# Fitting a minibinder to a Fic family protein

Nonpolar side chains gain from being buried, while charged ones resist leaving water unless they find a partner. A binder must satisfy both on this Fic family protein from Tenacibaculum finnmarkense, where the site mixes aliphatic and aromatic surface with charged groups.

Target sequence: MSSVRNNLNINTSHENVKDIKAKGIGELVTNVQNNFKEELTKETIFKWHQQLLQHENLIEVGKWRTHQEPMQVISGAMGKTKIHFEAPASANVNDEMNHFINWFNTTSPKGEKPIKNAAIRAAIAHLYFESIHPFEDGNGRIGRAIAEKSLLQTLDSPF

Starting binder, with 65 residues and three helices: MSYEELKEQVKEALKNAPPRPRKHRPALAEEVARSLGIEDPELKEEVIQAARIAVEILEEEEEEQ

The two are predicted to dock like this:
């Protein structure tokens, strides 16, 4: 949770509010909370990325990755990195993200095949987005924003 | 919700998601729960469990292929 969210709610350390990265995270969280009822679109995801990384000069911001080298999705404890899989080639990212966005909106409360369990939808949305890994940097934070949007949409829906 | 009920619902939800290559993402499941600011501990636990189950199902499907 970002430190801007000191206003936040008490689920993280909140002390780094003047950090430029903290400011970008706070704007993202606020945007999601204020606009979660809107459909997910490519344009929304690009705007989130721009807000989050607006001070970066060395990578593409606000658009999908384009580099030719394989991108590996990894995890691991400190000092012991494990490679899970290789993300889709950059040439395929746009199509993969179009399929994801369609799935996301189809499974929303307003969609044709809603997933009524908010936890399940959020978990799958996050895993799906991270498996595509569409950006050069910031995928973790954007993936969390997508999962939060999915939770808020479903939890706010009358049944 | 029981574990078995949750597992069945995750299986159903995954039928409509395109398959993706994945291996060994238990830490990622926990990261989702921590990053979402979920204050309700029951909901937080359900998100974690759903993510773990989804990873297990996807990995089983990859091994069968």

Each mutant changes one binder residue in the working design, the best so far. All structures and outcomes are computed, and none has been confirmed by experiment.

## 1. Position 10

Say we put phenylalanine in place of Val10. Is the prediction a gain, a loss or no real change in binding?

Result: A large predicted loss. Valine in the first helix rests against target Ile120, whereas the mutant cannot be placed with confidence. The ring may be too bulky, though no reliable structure shows this.

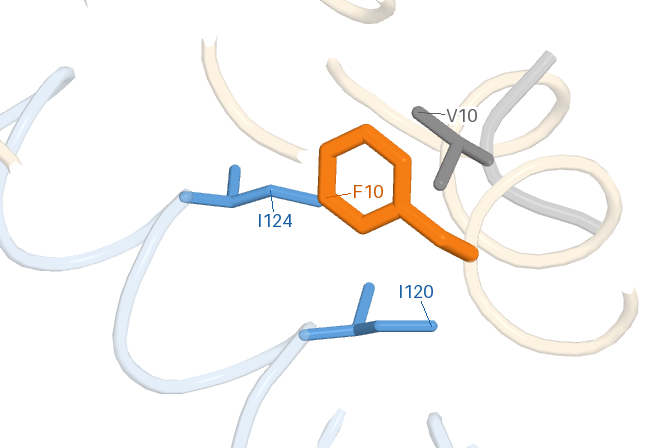
Phenylalanine in place of Val10 near target Ile120 and Ile124, with the old side chain gray, the new one orange and target residues blue. Here and below, any dashes link polar atoms that lie close in one sampled model; the description keeps to bonds found in a majority of the models.

## 2. Position 43

With asparagine in place of Leu43, which way does predicted binding move?

Result: Downward. Leucine in the third helix covers target Ala119, while asparagine only grazes Ala119 and Leu155. A polar amide probably suits this greasy spot poorly, and new contacts elsewhere do not compensate.

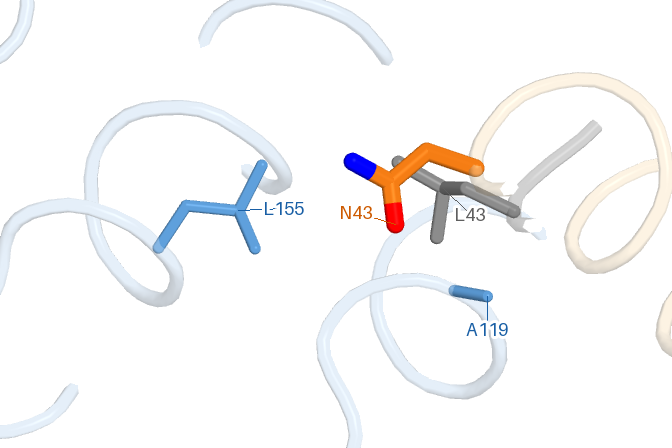
Asparagine in place of Leu43, with target Ala119 and Leu155.

## 3. Position 13

What does isoleucine in place of Ala13 do to predicted binding?

Result: It weakens it. Alanine in the first helix meets target Ile115. Isoleucine also reaches Ile120 and Ile124, but the binder shifts, suggesting that the extra bulk disturbs a close fit.

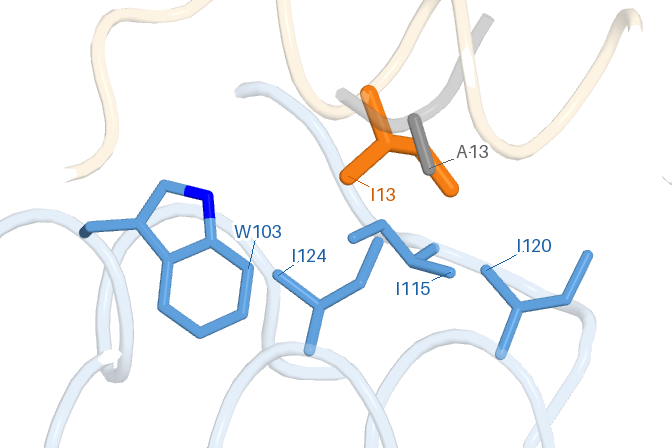
Isoleucine in place of Ala13, with target Ile115, Ile120 and Ile124.

## 4. Position 31

Is leucine in place of Glu31 expected to weaken or strengthen binding?

Result: Strengthen, so this mutant becomes the working design. Glutamate in the second helix has no lasting target contact, whereas leucine lies against target Glu130. Removing a negative charge near another plausibly helps. The binder also moves, bringing its Leu28 onto target Phe85, Glu130 and Ser131, while its Glu46 loses a hydrogen bond to target Asn117.

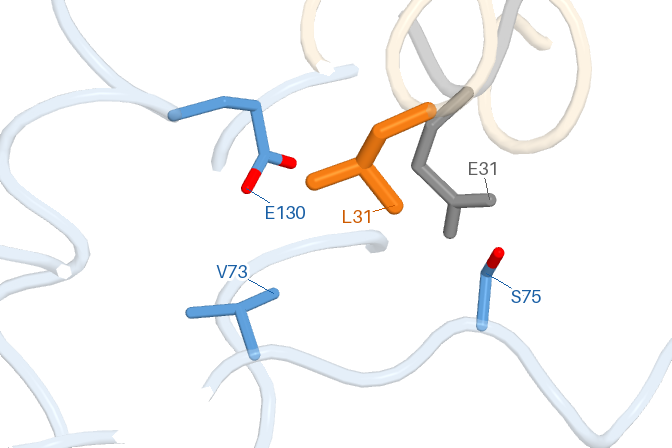
Leucine in place of Glu31, the old binder overlaid on the new pose, with target Val73, Ser75 and Glu130.

## 5. Position 27

Suppose we can afford only mutants predicted to bind better. Does isoleucine in place of Ala27 qualify?

Result: No, predicted binding is flat. This second-helix position trades target Ile83 for Phe85, and binder Leu31 loses touch with target Glu130. Contact seems to be rearranged with no net benefit.

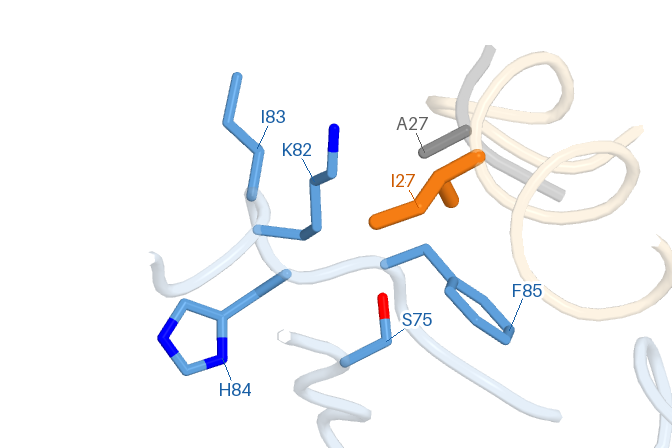
Isoleucine in place of Ala27, with target Ile83 and Phe85.

## 6. Position 9

With leucine in place of Gln9, is the modelled binder stronger or weaker than the working design?

Result: Neither, it is about on par. Both side chains lean on target Ile120 from the first helix, so glutamine's carbon stem may already supply what is needed.

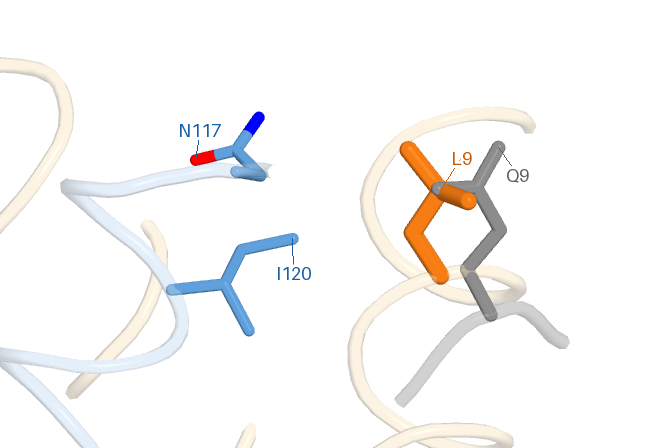
Leucine in place of Gln9, with target Asn117 and Ile120.

## 7. Position 46

Say we introduce leucine in place of Glu46. Should we expect a gain, a loss or no real change?

Result: A predicted gain, and the mutation joins Leu31 in the working design. Glutamate in the third helix now only brushes target Ala119, while leucine settles against it, probably a better match for a methyl group. Elsewhere, binder Leu31 reaches target Ile83, and binder Arg34 hydrogen-bonds to the backbone of target Thr81.

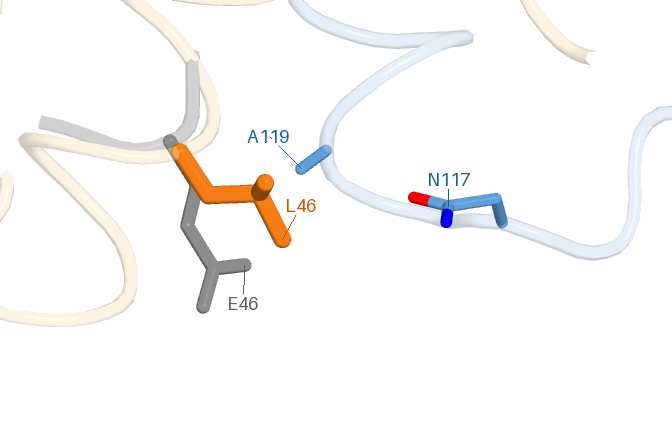
Leucine in place of Glu46, with target Asn117 and Ala119.

## 8. Position 30

For lysine in place of Glu30, what is the direction of any predicted change?

Result: Downward. Glutamate in the second helix lies along target Ile83, but lysine finds no stable partner. Binder Leu31 and Arg34 also leave Ile83, and the Thr81 hydrogen bond goes. Repulsion from nearby target Lys82 may contribute.

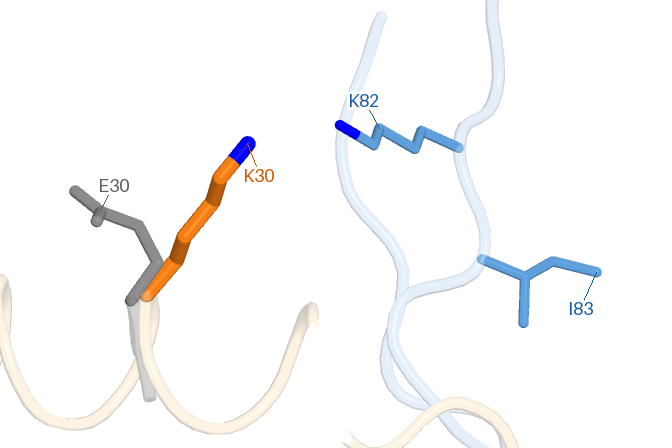
Lysine in place of Glu30, with target Lys82 and Ile83.

## 9. Position 32

What is alanine in place of Val32 expected to do to binding?

Result: Weaken it. Valine in the second helix nestles against target His126 and Leu127, while alanine scarcely reaches His126. Binder Glu30 and Leu31 lose contacts too, so valine's shape may help seat the helix.

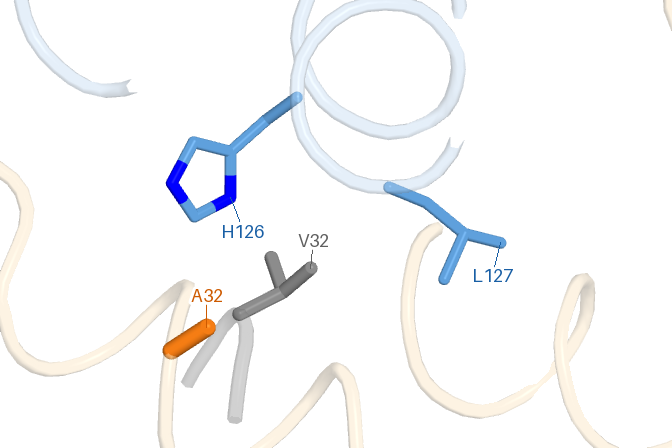
Alanine in place of Val32, with target His126 and Leu127.

## 10. Position 20

Does asparagine in place of Arg20 weaken or strengthen modelled binding?

Result: Neither, it holds steady. Arginine, in the loop after the first helix, rests on target Tyr128 and hydrogen-bonds to Ser131. Asparagine only skims Glu96 and Ser131, so the lost contacts apparently matter little.

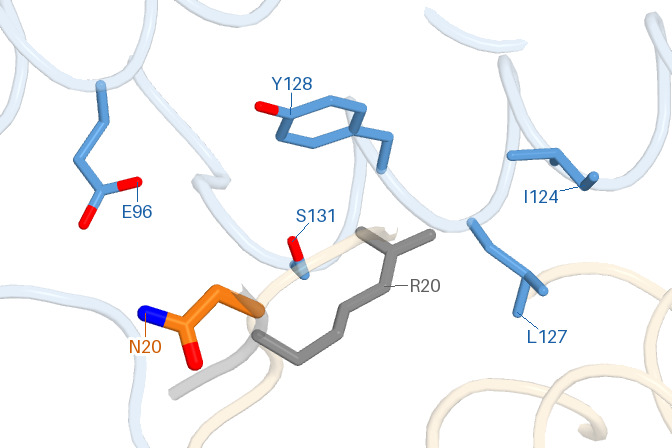
Asparagine in place of Arg20, with target Glu96, Tyr128 and Ser131.

## 11. Position 16

If only predicted improvements are worth making, does aspartate in place of Asn16 qualify?

Result: It does not, as predicted binding stays level. At the end of the first helix, a hydrogen bond to target Lys113 becomes a salt bridge. Competition from water may cancel the benefit of pairing charges.

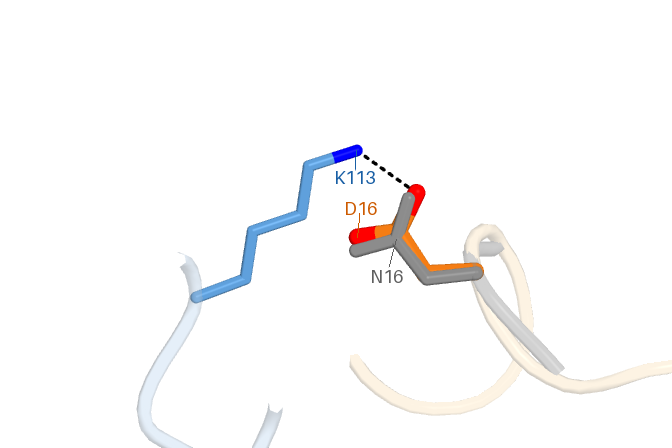
Aspartate in place of Asn16, with target Lys113.

## 12. Position 54

Does leucine in place of Ala54 give a stronger or weaker predicted binder?

Result: Weaker. Alanine in the third helix hardly meets target Leu127, whereas leucine presses on Ala123, Ile124 and Leu127. However, the binder shifts and its Leu28 leaves target Phe85, Glu130 and Ser131. The larger side chain seems to act as a wedge.

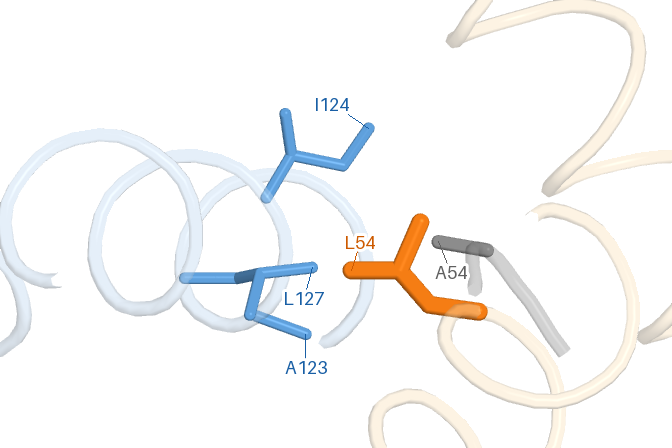
Leucine in place of Ala54, with target Ala123, Ile124 and Leu127.

## 13. Position 34

Say we put aspartate in place of Arg34. Gain, loss or no real change in predicted binding?

Result: Loss. Arginine reaches from the second helix across target Ile83 and hydrogen-bonds to the Thr81 backbone. Aspartate, short and unable to donate such a bond, merely grazes target Gly76. Binder Glu30 and Leu31 also leave Ile83, suggesting that these neighbours support one another.

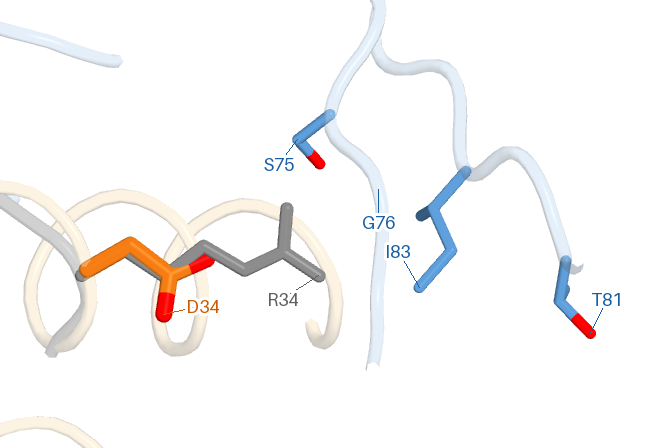
Aspartate in place of Arg34, with target Gly76, Thr81 and Ile83.

## 14. Position 14

With valine in place of Leu14, which way does computed binding go?

Result: Downward. Both residues touch target Ile124 from the first helix, so the contacts do not explain the drop. Valine's shorter reach or lower helix preference could be responsible.

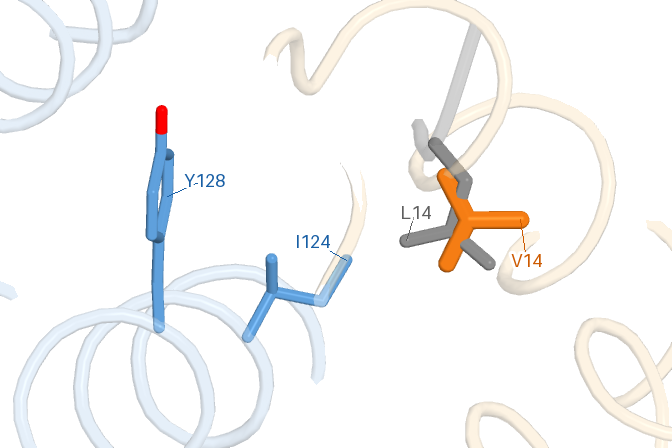
Valine in place of Leu14, with target Ile124 and Tyr128.

## 15. Position 10

What does glycine in place of Val10 do to predicted binding?

Result: It weakens it greatly. Glycine all but loses target Ile120, and more distant contacts with target Tyr128, Ile83 and Thr81 disappear. Taken with the phenylalanine mutant, this suggests a space that needs filling but has little room to spare.

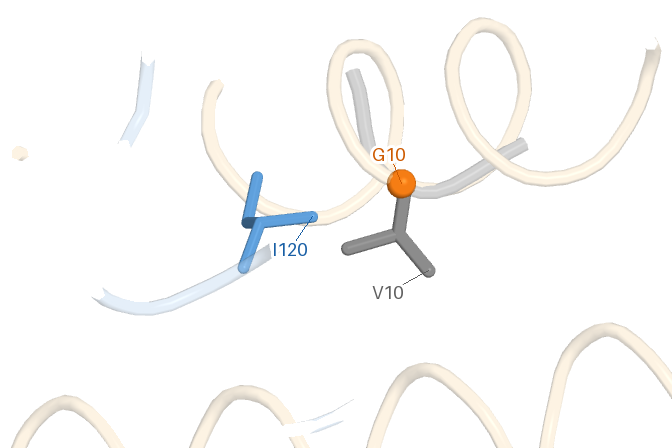
Glycine in place of Val10, with target Ile120.

## 16. Position 32

Is leucine in place of Val32 predicted to weaken or strengthen binding?

Result: Weaken. Leucine keeps target His126 but exchanges Leu127 for Glu130, and binder Leu28 loses target Glu130 and Ser131. Since alanine also gives up Leu127 and fares worse, valine's particular size and branching seem to matter.

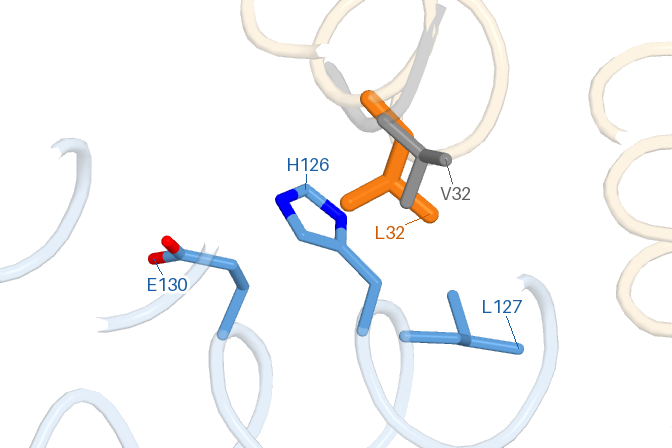
Leucine in place of Val32, with target His126, Leu127 and Glu130.

## 17. Position 47

On a budget reserved for predicted gains, does tryptophan in place of Val47 qualify?

Result: No, predicted binding falls sharply. Valine in the third helix sits over target Ala119 and Ala123. Tryptophan spreads across Ala122, Ala123, Ala147 and Leu151, and the binder moves, losing contacts with target Asn117, Tyr128 and Ser131. The ring probably prevents a close approach.

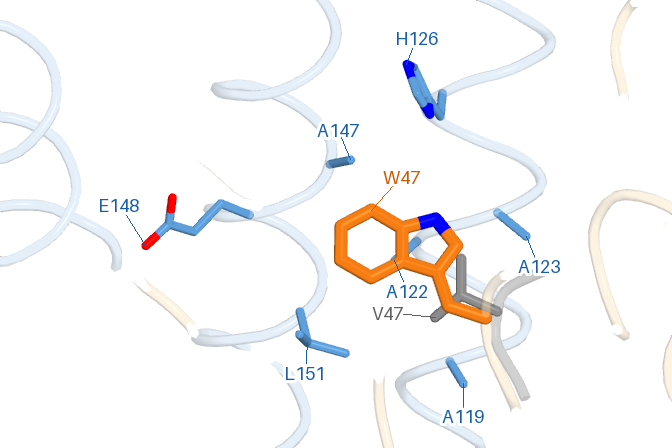
Tryptophan in place of Val47, with target Ala119, Ala122, Ala123, Ala147 and Leu151.

## 18. Position 28

With isoleucine in place of Leu28, is the modelled binder stronger or weaker than the working design?

Result: Stronger, and the mutation is kept. Isoleucine in the second helix retains target Phe85, Glu130 and Ser131 and adds Leu127. Branching nearer the backbone may improve the fit without adding volume. Binder Arg22 also gains a salt bridge to target Glu96.

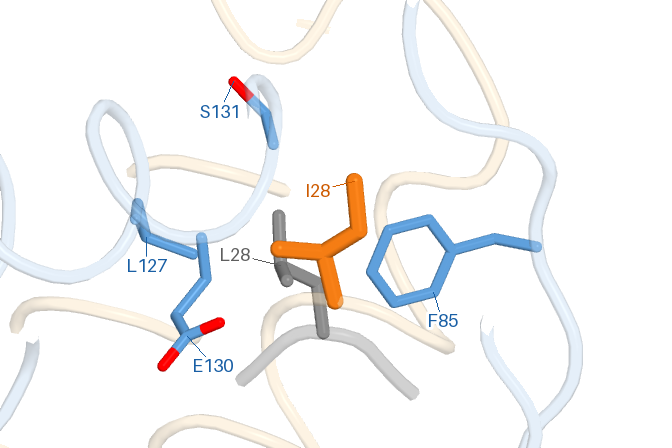
Isoleucine in place of Leu28, with target Phe85, Leu127, Glu130 and Ser131.

## What this target wants

The best design carries isoleucine in place of Leu28 and leucine in place of both Glu31 and Glu46. It is predicted to bind far better than the start, with a confidently modelled interface.

Final sequence: MSYEELKEQVKEALKNAPPRPRKHRPAIAELVARSLGIEDPELKELVIQAARIAVEILEEEEEEQ

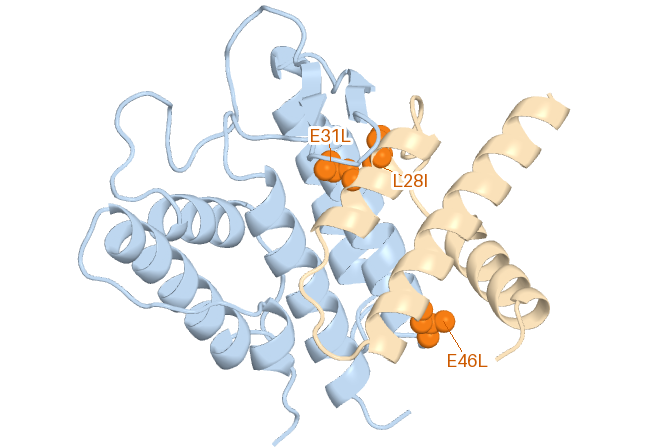
The final complex, with the target pale blue, the binder pale orange and the side chains that differ from the start as orange spheres.

The predictions favor well-fitted aliphatic side chains along the target helix running from Ala119 to Ser131. On the binder, that means valine at 10 against target Ile120, leucine at 14 against Ile124, and valine at 32 against His126 and Leu127. Binder Leu43, Leu46 and Val47 cover the patch around target Ala119, Ala123 and Leu151.

Near target Ile83, Phe85 and Glu130, they favor isoleucine at binder position 28 and leucine at 31, supported by Glu30 and Arg34. Binder positions 9, 16, 20 and 27 tolerate the substitutions tried, without benefit.

They disfavor extra bulk at binder positions 10, 13, 32, 47 and 54, smaller side chains at 10, 14 and 32, a polar amide at 43, and charge reversal at 30 or 34. In these models, a larger side chain can touch more of the target and still lower predicted binding when it displaces the rest of the binder.